Researcher: The surface to be covered is a helical stretch of a helix-turn-helix transcriptional regulator from Actinocrinis, with hydrophobic side chains flanked by arginines.

The target is: MSSSADDSGSREGAAAHRLGAALRLRRLEMGLSQRQLARLIGLSAHSNLGDYERGQRIPPGDIVVACEQLLSVEPDYLQALRREALSERARRLCSIYDTAARPAIRRSPD

The starting minibinder is: SYYDYYYDPDIQRAYRAMKRFFRRRGLPPPRSYEEFYDAFSSGGLPNYPDPDDPYDMAYAADYFRRRRR

Predicted structure:
């Protein structure tokens, strides 16, 4: 049985998990707690940072920019991962909503 | 960077799919692509509202309803 603590098998989360892992790694390299980093980048709720690092939420673009600057990450590295995560989310959302809308008859051309 | 994501054809398709689905369910859809994109790309909504999760649907409906004032 696969681990219930990791939903990385969900198609929504592969690029989001890579982004989250990259954020977590850089934060730990800088010796910062989640609360400390949240404070430095202007997040009022540090629980959002935990969700970002676990790949459960995709951080906003301005938060990624702030993280790139604060954590001395190469420009565009985290932003590119964010672009991939948003594209993945969009494809999954489109598939889910099309399936939920038409369970009996397909509308897509075959 | 905002511009790089705004015109992604996958995100455009997701907008149209969500709008169609909400209309069929009688739920308040996003009123424009801009409204959808802001909710979609920010932390304002869950990663994506799961149509089989009533809490996600209620949250999303309330989110877009609030913008009708």
């Amino acid at each position: 049985m696969s681990s219930s603590a990791d939903d990385s098998g969900s198609r929504e989360g592969a690029a989001a998990h890579r982004l989250g892992a990259a954020l977590r790694l850089r934060r730990l390299e800088m010796g910062l707690s989640q609360r400390q980093l949240a404070r430095l980048i202007g997040l009022s709720a540090h629980s959002n940072l935990g969700d970002y690092e676990r790949g459960q939420r995709i951080p906003p673009g301005d938060i990624v920019v702030a993280c790139e600057q604060l954590l001395s990450v190469e420009p565009d590295y985290l932003q590119a991962l964010r672009r991939e995560a948003l594209s993945e989310r969009a494809r999954r959302l489109c598939s889910i909503y099309d399936t939920a809308a038409r369970p009996a008859i397909r509308r897509s051309p075959d | 960077s905002y511009y790089d994501y705004y015109y992604d054809p996958d995100i455009q398709r997701a907008y149209r799919a969500m709008k169609r689905f909400f209309r069929r369910r009688g739920l308040p859809p996003p009123r424009s692509y801009e409204e959808f994109y802001d909710a979609f790309s920010s932390g304002g909504l869950p990663n994506y509202p799961d149509p089989d999760d009533p809490y996600d649907m209620a949250y999303a409906a309330d989110y877009f309803r609030r913008r009708r004032r």

How do they meet?

Modeller: Every structure and outcome here is a computational estimate, not a measurement. The binder's first helix lies along the target's A90, C94 and Y97, with binder D10 and R20 forming salt bridges to target R91 and D98. F40, in the binder's second helix, rests against target L86, R89, A90 and L93, and the following loop reaches target R92 and I96.

Researcher: Is binding stronger or weaker with A14S+M18L+F21M, in the first helix?

Modeller: Weaker, by prediction, so the starting design remains the incumbent. S14 trades packing on target A90 for a hydrogen bond to its backbone, L18 keeps target Y97 but loses L93, and M21 retains the phenylalanine's partners. Thinner hydrophobic packing may be the cost.

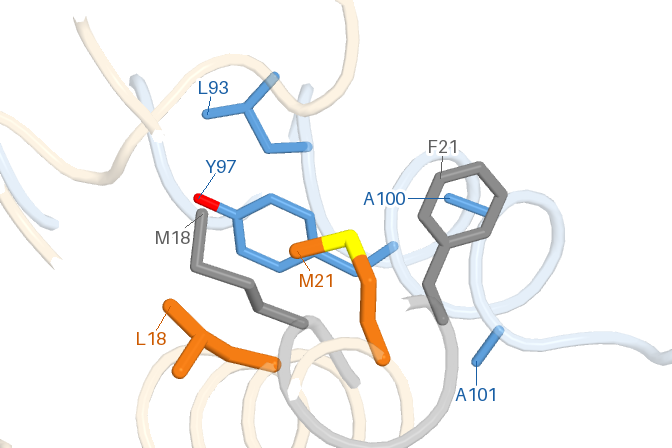
F21M and M18L near target L93, Y97, A100 and A101, with old side chains gray, new ones orange and target residues blue. Dashes in these pictures mark polar contacts in a single prediction; the text goes by what most predictions agree on, which may be fewer bonds.

Researcher: How would you categorise D10I+S41H?

Modeller: As affinity-reducing in the model, and it is dropped. D10 paired with target R91, which isoleucine cannot do, and S41 touched target R82 and L86. The variant has no reliable pose, so its contacts are unknown.

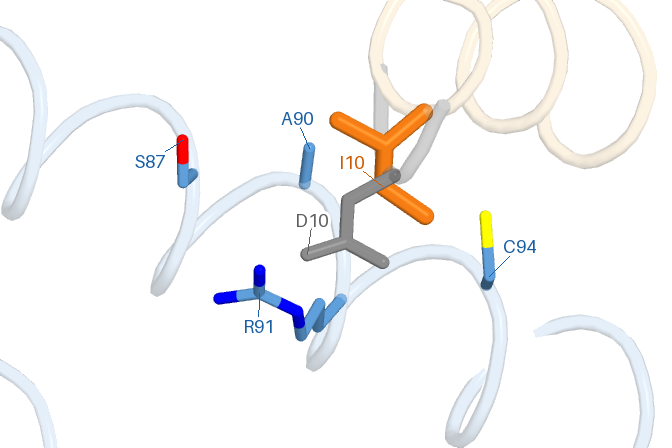
D10I beside target S87, A90, R91 and C94.

Researcher: Would M18A+P51V outcompete the incumbent?

Modeller: Plausibly, the predictions say, and it becomes the incumbent. A18 keeps target Y97 but not L93, while V51 in the loop keeps only A100 of the proline's partners. The binder shifts, and its R25 gains a hydrogen bond to the backbone of target A100. Perhaps it seats better, since the lost contacts hardly explain a gain.

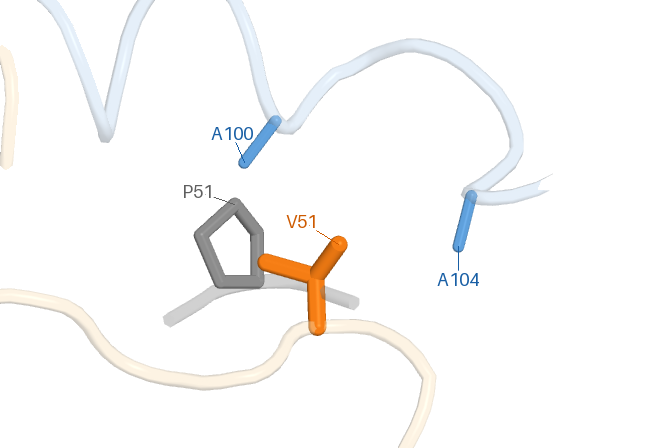
P51V near target A100 and A104, with the old binder laid onto the new pose.

Researcher: Stronger or weaker with A18G+R25L+G43F?

Modeller: Predicted to be much weaker, with no trustworthy pose, so we keep the incumbent. Glycine removes the methyl against target Y97 and may loosen the helix. Leucine cannot make R25's hydrogen bond, and phenylalanine adds bulk where G43 grazed target R89.

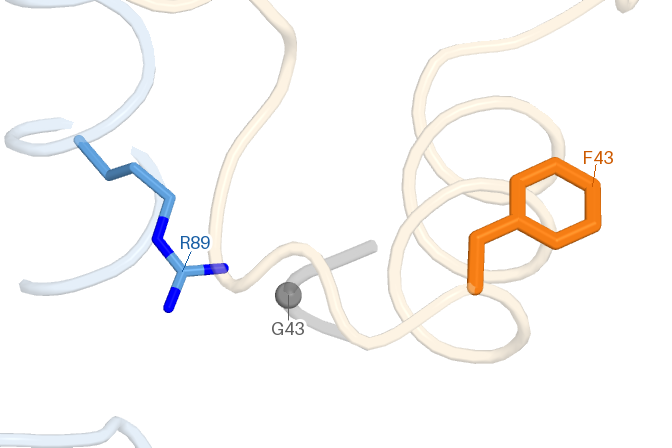
G43F near target R89, with the variant laid onto the earlier pose.

Researcher: Which category fits A39L+S42A+Y48E?

Modeller: Affinity-enhancing, as computed, and all three edits carry forward. Y48 lay against target R92 and I96, whereas E48 forms a salt bridge with R11 in a target loop. L39 makes no lasting contact, and A42 only brushes target R89. Binder L45 now packs against target L93, and the backbones of binder S41 and N47 hydrogen-bond to target R89 and R92. An acid suits this arginine-rich surface, though its share of the gain isn't isolated.

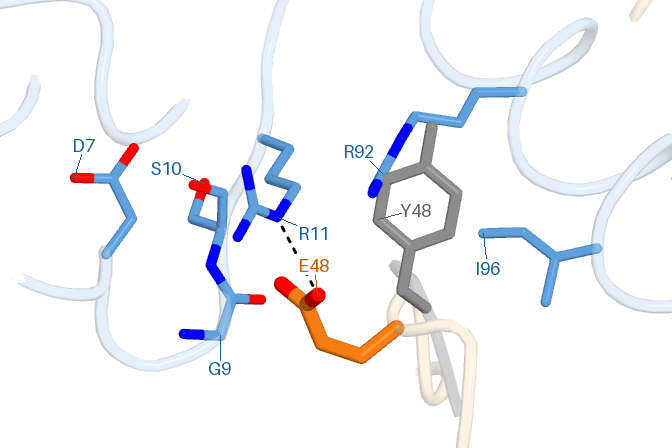
Y48E among target residues including R11, R92 and I96.

Researcher: Could D8E+A14L+E48I beat the incumbent?

Modeller: No, it is expected to lose heavily. E8, like D8, skims target S87. L14 reaches beyond target A90 to L93, C94 and Y97, while I48 swaps the R11 salt bridge for packing on Y97. The pose moves and binder N47 loses its hydrogen bond, so the extra bulk may displace the binder.

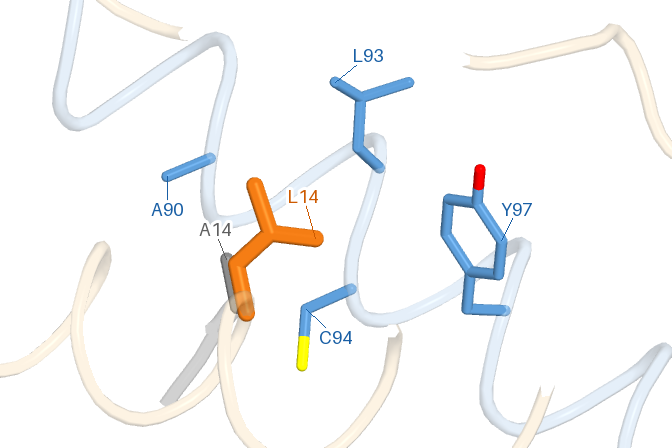
A14L against target A90, L93, C94 and Y97.

Researcher: Does L45I+P46E, in the loop, bind more strongly or more weakly?

Modeller: More weakly, in the prediction. I45 leaves target L93 and just grazes R57. P46's backbone hydrogen-bonded to target Y97, but E46 turns to the target's H46. Binder S41 and N47 also lose their hydrogen bonds, suggesting the loop has slipped.

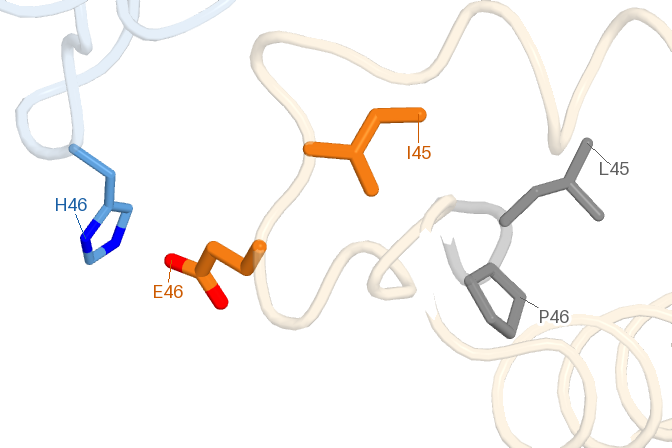
P46E and L45I near target H46, with the old binder laid onto the new pose.

Researcher: How does G43E+P46W classify?

Modeller: As sharply affinity-reducing, by computation. E43 leaves the edge of target R89 for a salt bridge with R57, but W46 loses the bond to Y97 and scarcely reaches L93. Binder L45 also comes off L93, so the new ion pair apparently cannot repay the disruption.

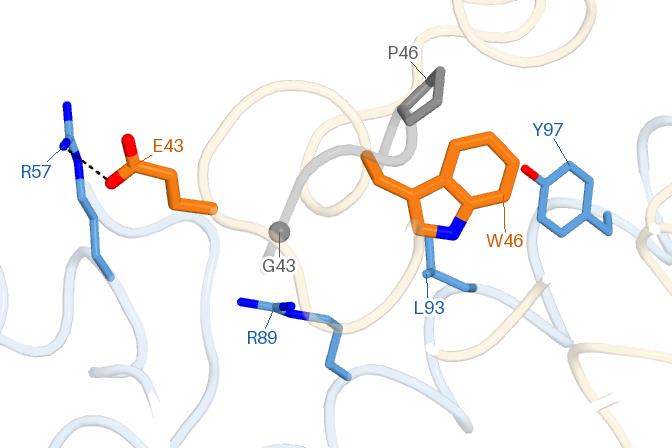
G43E and P46W with target R57, R89, L93 and Y97.

Researcher: Would A18M+A42S+E48Y, restoring three starting residues, outcompete the incumbent?

Modeller: No, the model puts it far behind. M18 still touches target Y97, S42 no longer brushes R89, and Y48 exchanges the R11 salt bridge for packing on I96. Binder S41, L45 and P46 lose contacts too, which hints that the replaced residues help position the loop.

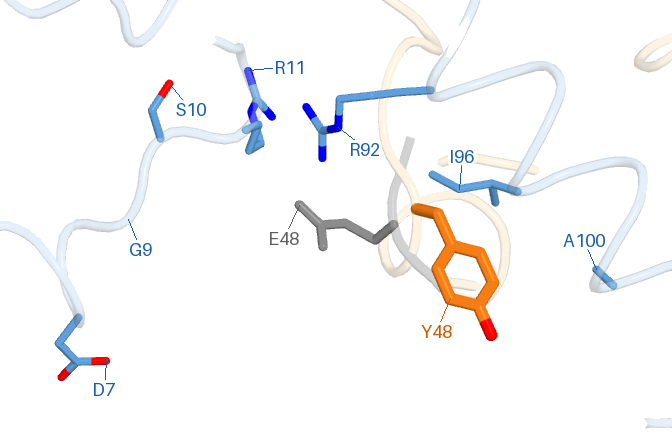
E48Y with target R11, R92, I96 and A100.

Researcher: Stronger or weaker for A17H+P46I+E48F?

Modeller: Far weaker, as modelled. H17 keeps target C94, adds Y97 and hydrogen-bonds to D98. However, I46 loses the bond to Y97, and F48 gives up R11 for glancing contacts. The loop's losses probably outweigh the helix's gains.

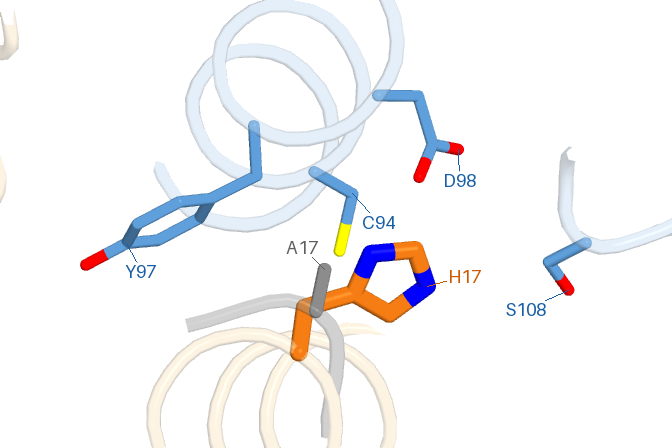
A17H near target C94, Y97 and D98.

Researcher: What category does Y6H+I11Y+A17L fall into?

Modeller: Strongly affinity-reducing, by prediction, and no dependable pose emerges. Y6 had no regular partner, while I11 and A17 sat against target A90 and C94. Larger side chains might crowd those spots, but that is conjecture.

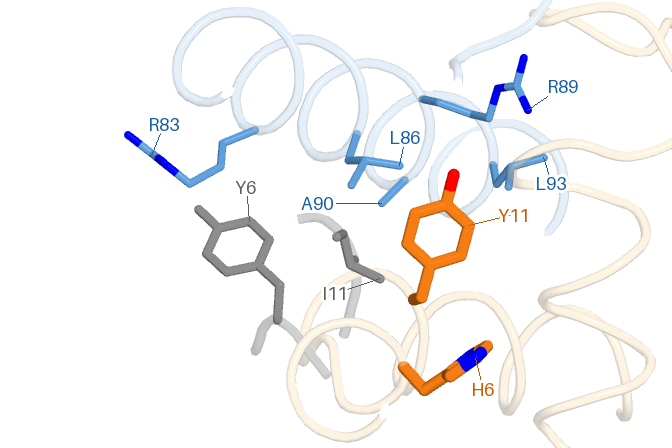
I11Y and Y6H near target R83, L86, R89, A90 and L93.

Researcher: Can R25N+P46E displace the incumbent?

Modeller: It is predicted to lose. The shorter N25 drops the hydrogen bond to target A100 and only skirts R102, while E46 abandons Y97. In the shifted pose, binder D52 pairs with target R92, but binder S41, L45 and N47 lose contacts.

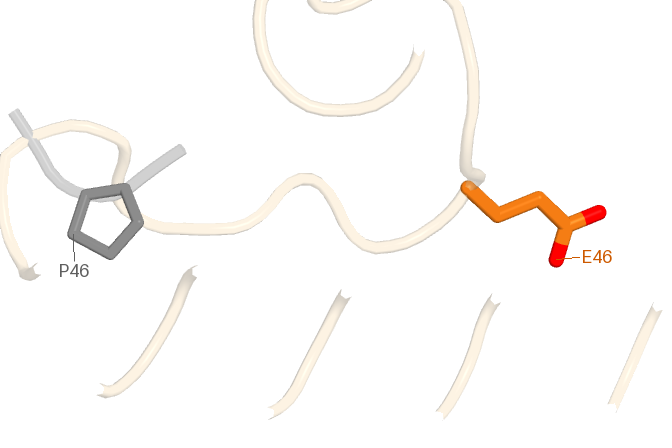
P46E, with the old binder laid onto the new pose and no target residue near enough to draw.

Researcher: Is I11V+R25F stronger or weaker?

Modeller: Much weaker, computationally. V11 still meets target A90, and F25 replaces the hydrogen bond to A100 with packing on A101. The binder moves, losing backbone hydrogen bonds at its S41, P46 and N47. R25 may help hold the alignment, though it never changes alone.

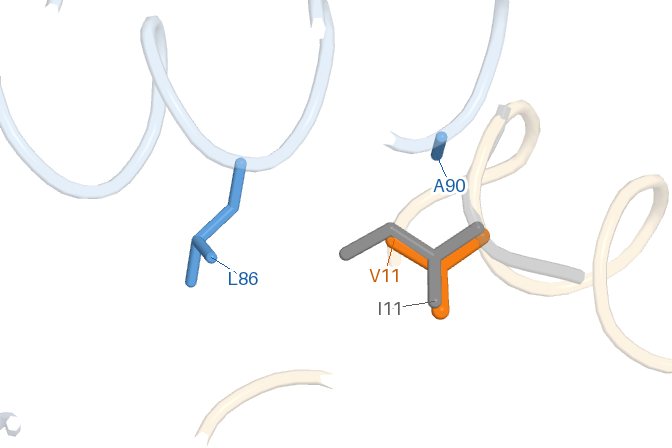
I11V beside target L86 and A90.

Researcher: And the category for A18M+E48Y+V51A?

Modeller: Predicted to be severely affinity-reducing. M18 comes off target Y97, Y48 loses R11 and hardly touches R92, and the smaller A51 leaves I96. The pose changes, and even binder D10's distant salt bridge to target R91 breaks.

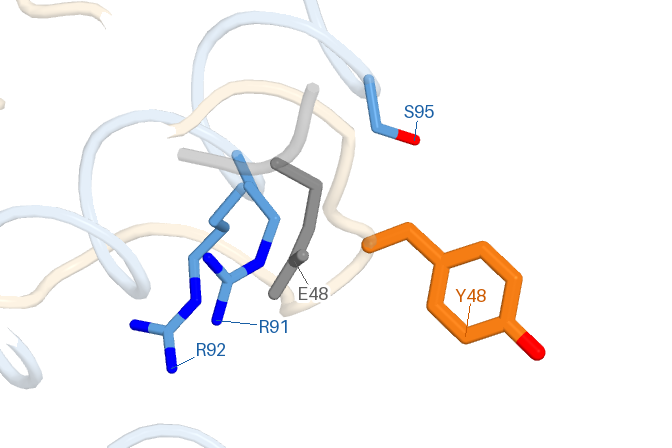
E48Y near target R91, R92 and S95, with the old binder laid onto the new pose.

Researcher: Would Y6F+L45E win against the incumbent?

Modeller: No, it is expected to fall far short, and its placement is uncertain. Y6 had no stable contact, whereas L45 packed against target L93. A charge beside that leucine is the likelier problem, though the edits aren't separated.

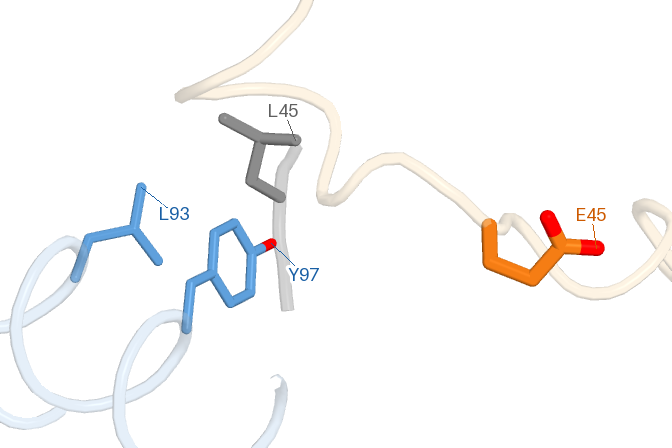
L45E near target L93 and Y97, with the variant laid onto the earlier pose.

Researcher: Stronger or weaker with A17R+P46Y?

Modeller: Weaker, the model says. R17 extends from target C94 to Y97 and forms a salt bridge with D98. But Y46 loses the bond to Y97, and binder N47 releases target R92 as the pose shifts. Proline's rigidity may be what shapes this loop.

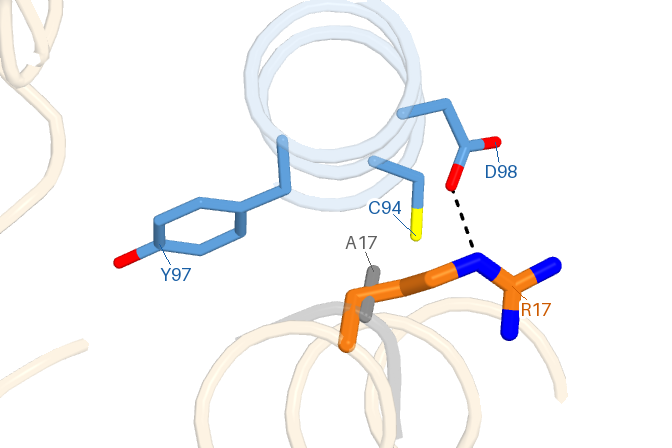
A17R with target C94, Y97 and D98.

Researcher: How would you class F22L+N47D?

Modeller: As affinity-reducing, by prediction. Neither F22 nor L22 holds a target contact, and D47 loses N47's backbone bond to target R92. Binder D52 picks up R92, but binder R24, S41 and L45 lose contacts. Adding an acid is apparently not enough.

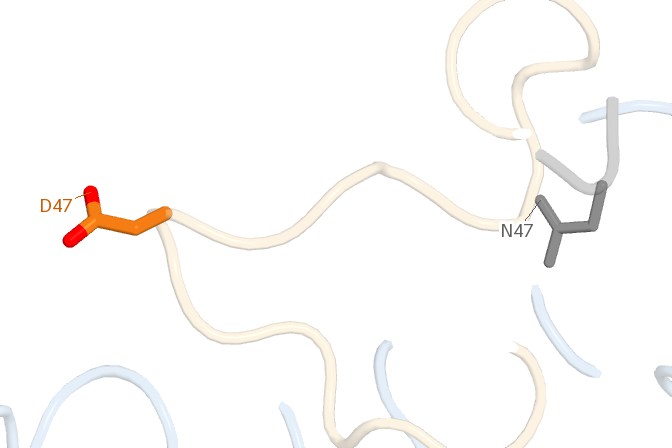
N47D, with the old binder laid onto the new pose and no target residue near enough to draw.

Researcher: Which design comes out best overall?

Modeller: The one carrying M18A+A39L+S42A+Y48E+P51V. It is predicted to bind far better than the start, with a confidently modelled interface.

Its sequence is: SYYDYYYDPDIQRAYRAAKRFFRRRGLPPPRSYEEFYDLFSAGGLPNEPDVDDPYDMAYAADYFRRRRR

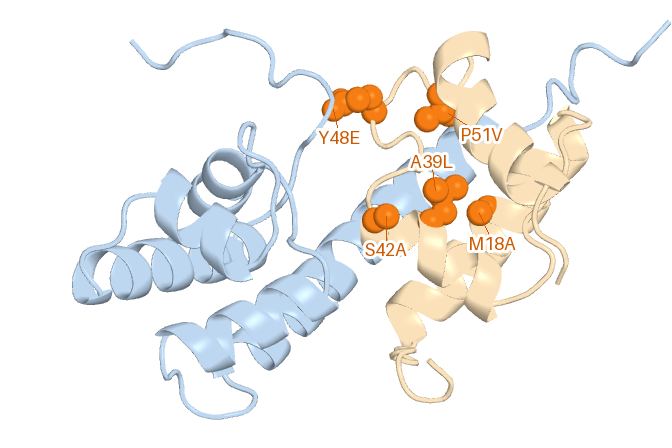
The final complex, with the target pale blue, the binder pale orange and side chains that differ from the start as orange spheres.

Researcher: So what does this target want from a binder?

Modeller: The predictions favor a compact hydrophobic face, with binder I11, A14, A17 and A18 along target A90, C94 and Y97. Aromatic F21 covers the target's Y97, A100 and A101, and F40 its L86 to L93. Charged residues line the edges: binder D10, R20 and E48 pair with target R91, D98 and R11, while binder R24 and R25 hydrogen-bond to the target's backbone.

They also favor a loop with leucine at 45 against target L93, proline at 46 and valine at 51 against target I96, preserving the backbone hydrogen bonds from binder S41, P46 and N47. Avoid crowding the first helix's small residues, replacing P46 or E48, or buying a new contact at the loop's expense. Because the edits come in groups, each single-position preference remains an inference.